# Substitutions in a nanobody against the Brucella head decoration protein

The target, the Brucella head decoration protein: MPELIMTPRDEAFLLTEANGFRSRDTITLKQSVSPYLPGSVVALVTGKYELATATNLDDGDEGLAGDLAIVARYTDAIAGDADAAAITGDAEVKDSELVLDGSIDIDDVVPLLAAKGIKVRGTV

The starting nanobody, numbered sequentially along its chain: QVQLQESGGGLVQAGGSLRLSCAASGTTVPIKYMGWYRQAPGKEREFVATISFFGRTEYADSVKGRFTISRDNAKNTVYLQMNSLKPEDTAVYYCAVREYFTPDYYYWGQGTQVTVSS

The predicted pose of the binder on its target:
Amino acid sequence: MPELIMTPRDEAFLLTEANGFRSRDTITLKQSVSPYLPGSVVALVTGKYELATATNLDDGDEGLAGDLAIVARYTDAIAGDADAAAITGDAEVKDSELVLDGSIDIDDVVPLLAAKGIKVRGTV
Amino acid sequence: QVQLQESGGGLVQAGGSLRLSCAASGTTVPIKYMGWYRQAPGKEREFVATISFFGRTEYADSVKGRFTISRDNAKNTVYLQMNSLKPEDTAVYYCAVREYFTPDYYYWGQGTQVTVSS
């Protein structure tokens, strides 16, 4: 039997966003061994996004508002790179619904997301 | 705009120690790299040490084992502990920082003089 994976609902992390799709872009997610879950915090590495880690936040592509993004919907990139809708700015998100690599925690990403205009809020 | 305030330079005997500090202000953007460069009279500015936001360090071969870089992210401050100083370490030491999301732009301090007497 394949492993049962419980996934968050699409966009469950999202509290508010700017009008007119300004908070979203289509991004290319790098092929991965497992799907990208809604709320996955991803970093730009050599033109493609992958799960943000302490390593790729040190070594990845930098300098643009697009260096970090949040995957909006379940996205399967196991067979190869996949395009996905992502939050790239001008939004508020729920801290408990973000999906982070084990090398980083929410306190590491809060100031990085804030610099892009993505405000992280505590749960109520 | 990032403003850098260096301190801790001075005159010291060979074999002695100094601790340099550099405080960054004027930004809410996290600082990706903080580091130290130095320039001796008649020479080009050279890399000394750097530390990332997540604590990864790199050192010039000439200072490994003698210099230790550290940072305090809450204070936006980088430190350089310089031990076993040699006359060859005599230079103006410059603080340099690079913010996240701002490609190809470094902010530089005005420099602090370190003089190591033989």
């Amino acid at each position: 039997m394949p492993e049962l994976i419980m996934t968050p609902r699409d966009e469950a992390f999202l509290l508010t966003e700017a009008n007119g799709f300004r908070s979203r872009d289509t991004i290319t997610l790098k092929q991965s061994v497992s799907p990208y879950l809604p709320g996955s915090v991803v970093a730009l590495v050599t033109g493609k996004y992958e799960l943000a880690t302490a390593t790729n936040l040190d070594d990845g592509d930098e300098g643009l508002a697009g260096d970090l993004a949040i995957v909006a919907r379940y996205t399967d990139a196991i067979a190869g790179d996949a395009d996905a809708a992502a939050i790239t700015g001008d939004a508020e998100v729920k801290d408990s619904e973000l999906v982070l690599d084990g090398s980083i925690d929410i306190d590491d990403v809060v100031p990085l997301l804030a610099a892009k205009g993505i405000k992280v809020r505590g749960t109520v | 705009q990032v403003q850098l305030q260096e301190s801790g330079g001075g005159l010291v005997q060979a074999g002695g120690s100094l601790r340099l500090s550099c405080a960054a202000s004027g930004t809410t953007v996290p600082i990706k790299y903080m580091g130290w460069y130095r320039q001796a009279p008649g020479k080009e500015r050279e890399f000394v040490a750097t530390i990332s936001f997540f604590g990864r360090t790199e050192y010039a071969d000439s200072v490994k084992g003698r210099f230790t870089i550290s940072r305090d992210n809450a204070k936006n401050t980088v430190y350089l502990q310089m031990n076993s100083l040699k006359p060859e370490d005599t230079a103006v030491y410059y603080c340099a920082v690079r913010e996240y999301f701002t490609p190809d732009y470094y902010y530089w301090g005005q420099g602090t003089q370190v003089t190591v007497s033989s």

All structures and binding effects described here were computed, and none was measured.

## F54D/F101L

The F54D/F101L mutant was a far poorer predicted binder than the starting design, which remained the incumbent. Binder F54 had rested against target A54, L57, D58, I104 and D108, and binder F101 against target D67, L68, L112, A115 and K116. The mutant could not be placed reliably. Aspartate probably suited the partly nonpolar, partly acidic site badly, although the smaller leucine may also have contributed.

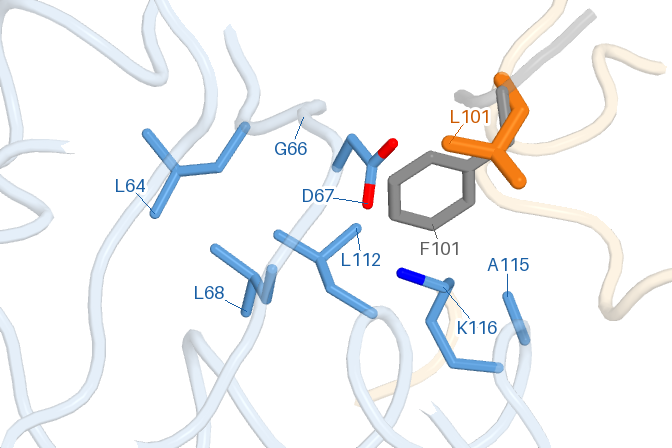
F101L near target L68, L112 and K116, with the old side chain gray, the new one orange and target residues blue. In every panel, a dashed line is a polar contact in that particular model; the discussion ignores those that don't recur across predictions.

## P30S/K32R/Y33S/E99Y

P30S/K32R/Y33S/E99Y was predicted to destabilize the complex severely. Binder P30 had lain against target P111 and L112, while binder K32 and Y33 met target D58, the tyrosine hydrogen-bonding to its backbone. Binder E99 had no stable partner. The serines plausibly removed useful contact surface, but no dependable structure emerged to show this.

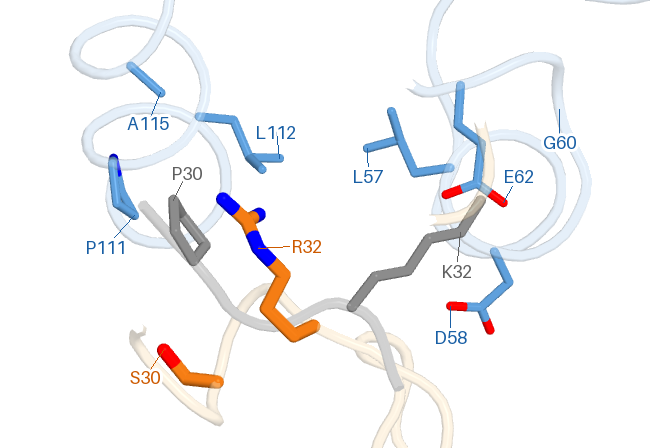
K32R and P30S, overlaid on the earlier pose, with target D58, P111 and L112.

## R56N/F101V

Predicted binding was reduced by R56N/F101V. Asparagine could not preserve the salt bridge from binder R56 to target D59, and valine offered less surface than phenylalanine to target L112 and its neighbours. Either loss could have mattered, and the mutant's placement was uncertain.

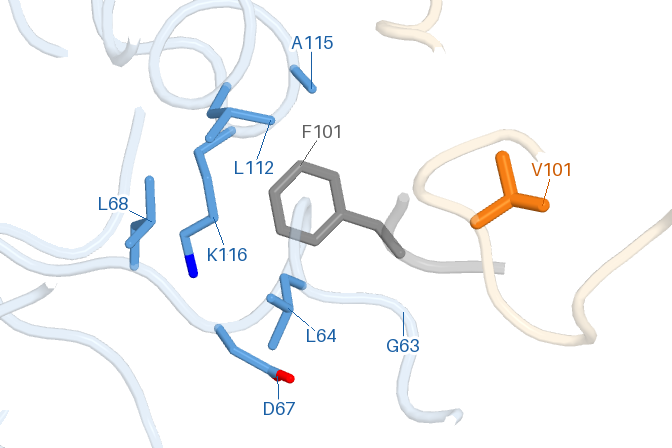
F101V beside target D67, L112, A115 and K116.

## R56Y/R98L/Y100M/P103K

R56Y/R98L/Y100M/P103K was expected to hurt greatly. It removed the arginine paired with target D59 and the tyrosine that hydrogen-bonded to the backbone of target L57. Binder R98 had only grazed target E62, and binder P103 made no lasting contact. Without a credible binding geometry, the cause remained unresolved.

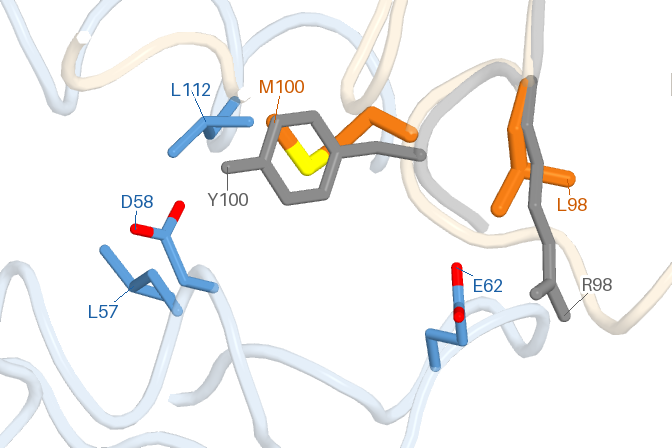
Y100M and R98L, superposed on the earlier pose, with target L57, E62 and L112.

## K32V/F54M

The K32V/F54M mutant was expected to be a much weaker binder. Valine shortened the side chain beside target D58, and flexible methionine replaced the ring lying against target L57 and I104. No convincing pose resulted, suggesting that hydrophobicity alone was insufficient at one or both positions.

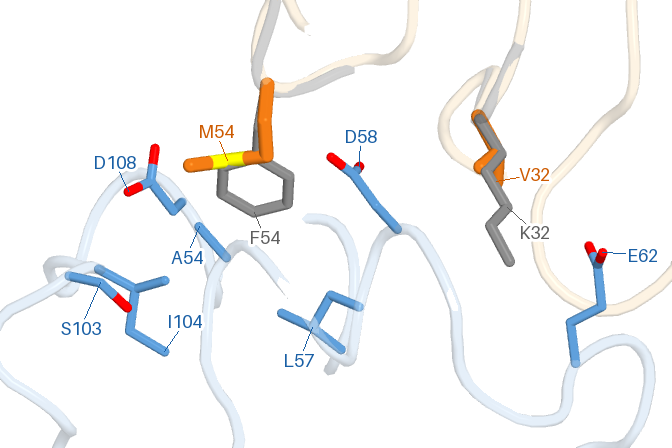
F54M and K32V, overlaid on the earlier pose, with target L57, D58 and I104.

## K32Y/F54L/F101Y/T102S

Predicted binding was sharply reduced with K32Y/F54L/F101Y/T102S. Both of the binder's well-packed phenylalanines changed, together with the lysine at target D58 and a threonine that merely brushed target G63. The resulting model was too uncertain to implicate any one substitution.

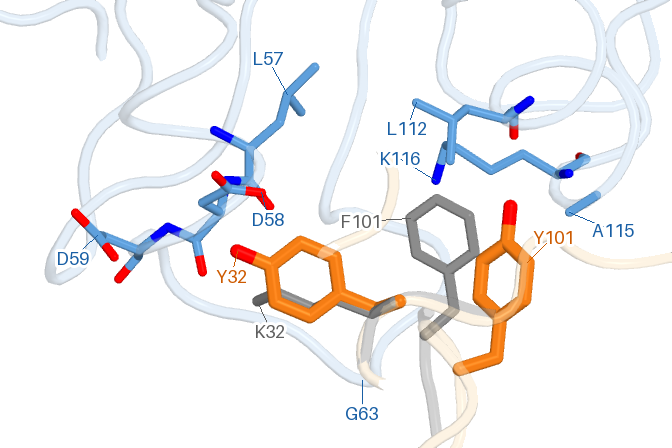
F101Y and K32Y, superposed on the earlier pose, with target D58, L112 and K116.

## F53Y/Y100F

F53Y/Y100F was predicted to stabilize the complex and became the incumbent. Binder F53 had scarcely reached the target, whereas Y53 packed against target D108 and L112 and hydrogen-bonded to the D108 backbone. Binder F100 kept its contact with target L112 but lost the bond to the L57 backbone. A hydroxyl thus seemed more useful at position 53 than at 100, although neither substitution was tested alone.

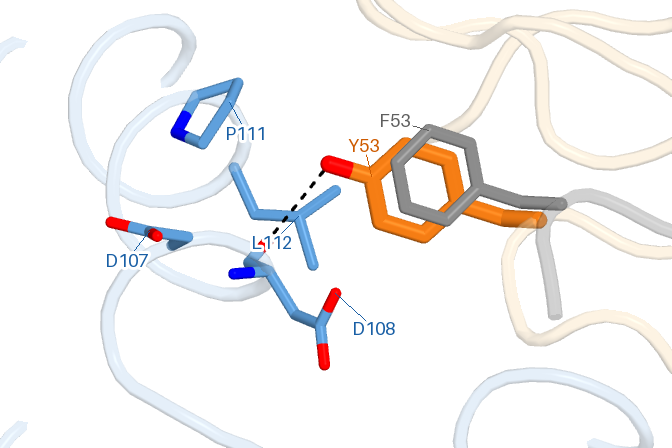
F53Y beside target D108, P111 and L112.

## S52R/F101Y

Adding S52R/F101Y improved predicted binding, and both substitutions were carried forward. Binder S52 had hydrogen-bonded to target D58, and R52 bonded to that residue's backbone. The backbones of binder Y53, F54 and G55 also gained bonds to D58, while binder Y33 lost its own. Binder Y101 stayed against target D67, A115 and K116 and added a bond to the L112 backbone. Either set of hydrogen bonds could explain the gain.

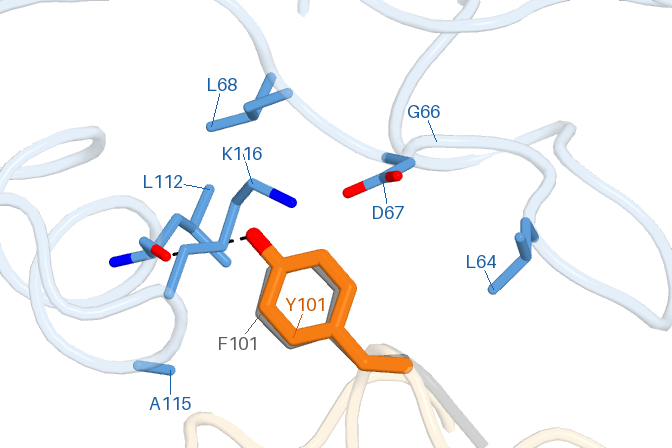
F101Y among target D67, L112, A115 and K116.

## F54P/F100W

F54P/F100W gave a far poorer predicted binder than the incumbent. Proline lacks both the aromatic ring that had covered target L57 and I104 and the amide hydrogen needed to donate a backbone bond to target D58. Tryptophan may also have crowded target L112. Both explanations were inferences, since the mutant found no well-defined position.

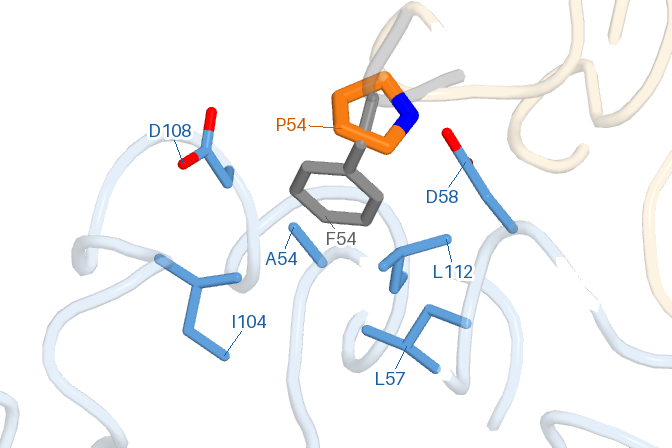
F54P, overlaid on the earlier pose, with target L57, D58 and I104.

## V29I/K32L/Y101F/D104E

Predicted binding was essentially unchanged by V29I/K32L/Y101F/D104E, so the incumbent stayed. Binder I29 loosened its contact with target A115, binder L32 lost lysine's bonds to the target L57 and G60 backbones, and binder E104 remained unengaged. Binder F101 gave up the bond to target L112 but kept its packing and formed a main-chain bond with target A65, perhaps offsetting the losses.

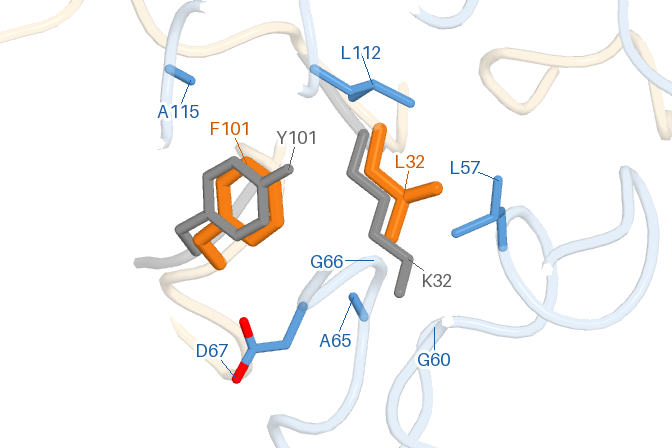
Y101F and K32L with target L57, G60, A65 and L112.

## K32L/Y33L/G55Y/Y106D

K32L/Y33L/G55Y/Y106D was expected to help, and this mutant replaced the incumbent. Binder L32 exchanged lysine's hydrogen bonds for packing across target D58, G60 and D61. Binder L33 and Y55 only skimmed the target, and D106 made no persistent contact. Elsewhere, binder F100 reached target L57 and binder P103 reached target D61, while binder positions 55 and 56 lost backbone bonds to target D58. The added packing may have outweighed the lost bonds.

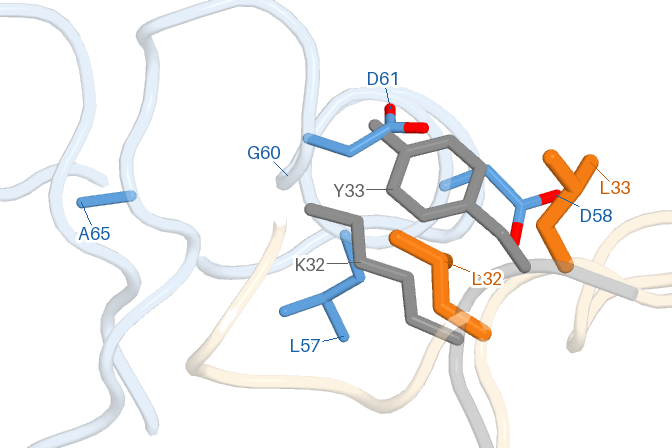
K32L and Y33L beside target D58, G60 and D61.

## P30I/R98Q

P30I/R98Q was predicted to destabilize the complex greatly. Binder I30 still met target P111 and L112, but Q98 lost arginine's packing and salt bridge with target D61. Binder L32 and R52 lost their interactions with D61 too. Disengagement from this acidic loop was a likely cause, although proline's rigidity may also have mattered.

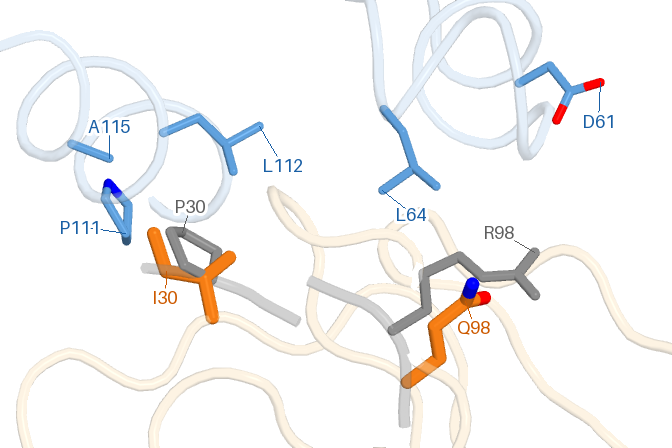
P30I and R98Q with target D61, P111 and L112.

## P30G/F54L

With P30G/F54L, the nanobody was expected to be a much weaker binder. Glycine removed the ring that had met target P111 and L112 and probably loosened CDR1, while leucine offered less surface to the patch around target I104. The complex could not be modelled with confidence.

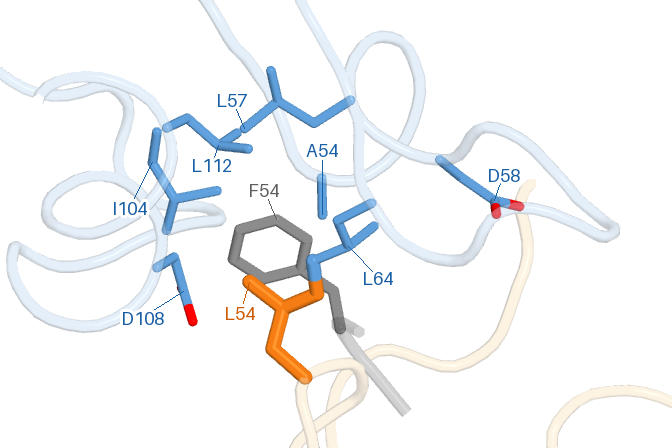
F54L beside target A54, L57, I104 and D108.

## Y53R/Y101K

Y53R/Y101K reduced predicted binding steeply. Binder R53 still engaged target D108 and L112 but lost the backbone bond to target D58. Binder K101 retained none of tyrosine's contacts, and the salt bridge from binder R98 to target D61 disappeared. Despite nearby target D67, the site for position 101 appeared to prefer a ring to a positive charge.

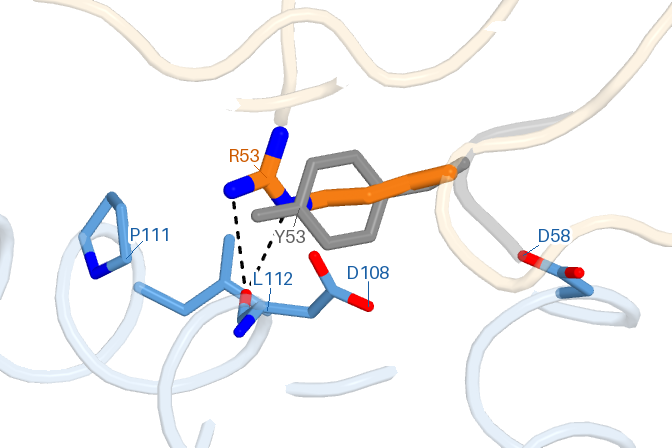
Y53R with target D58, D108 and L112.

## L32R/F54L

The L32R/F54L mutant was a much poorer predicted binder. Binder R32 made only glancing contacts where leucine had packed, and binder L54 kept most of phenylalanine's partners but missed target I104. Binder R98, F100 and P103 also lost packing on target D61 or L57, suggesting a wider shift in fit.

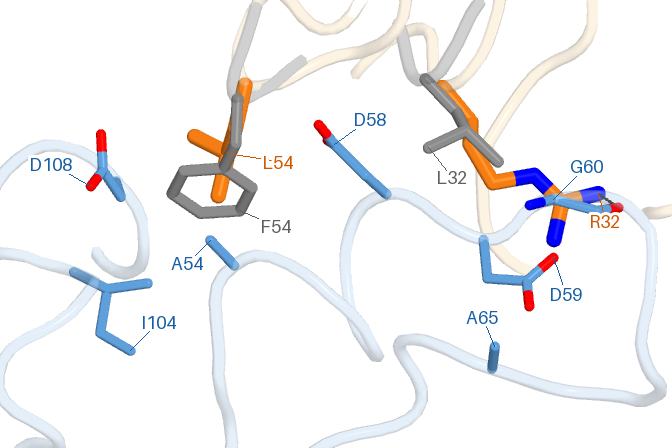
F54L and L32R with target D58, G60 and I104.

## R52S/Y53E/Y55F/Y101F

R52S/Y53E/Y55F/Y101F was expected to hurt severely. Serine could not replace the salt bridges that binder R52 made with target D61 and E62 in the incumbent, and glutamate introduced negative charge where tyrosine had met target D58 and D108. No trustworthy pose was obtained, but these seemed the likelier causes, since binder Y55 was peripheral and Y101F had been tolerated in another combination.

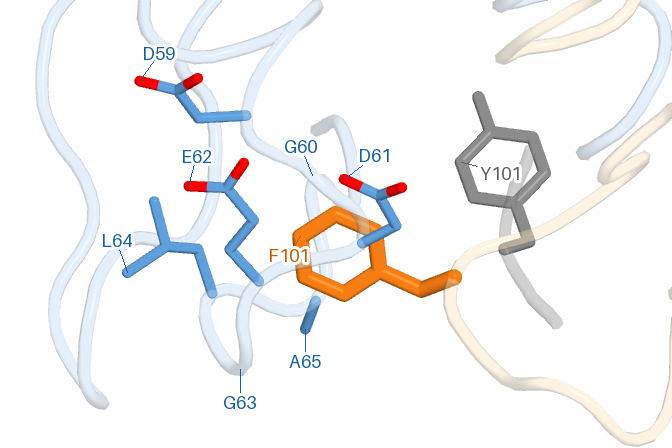
Y101F, superposed on the earlier pose, with target D59 through A65.

## The best design and what the target favored

The best predicted binder combined K32L/Y33L/S52R/F53Y/G55Y/Y100F/F101Y/Y106D. Its interface was modelled confidently, and it was expected to bind far more strongly than the starting nanobody.

Its sequence: QVQLQESGGGLVQAGGSLRLSCAASGTTVPILLMGWYRQAPGKEREFVATIRYFYRTEYADSVKGRFTISRDNAKNTVYLQMNSLKPEDTAVYYCAVREFYTPDYDYWGQGTQVTVSS

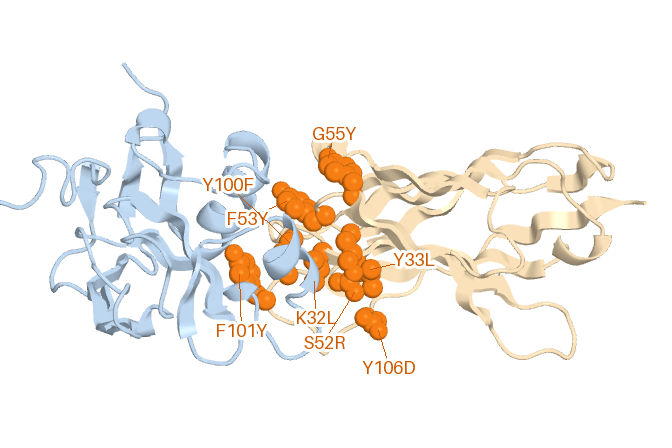
The whole complex, with the target pale blue, the binder pale orange and substituted side chains as orange spheres.

The predictions favored aromatic side chains against the target's helices: binder F54 on target A54, L57 and neighbouring I104, binder Y53 and F100 around target L112, and tyrosine or phenylalanine at binder position 101 against target A115 and K116. Along the target's acidic D58–E62 stretch, they favored arginines at binder positions 52, 56 and 98, with CDR2 backbone bonds to D58. Binder P30, L32 and P103 supplied further packing.

The predictions disfavored replacing binder P30 or F54, removing those arginines, placing acids at 53 or 54, and losing the ring at 101. Because every mutant carried several substitutions, these preferences remained inferences from combinations.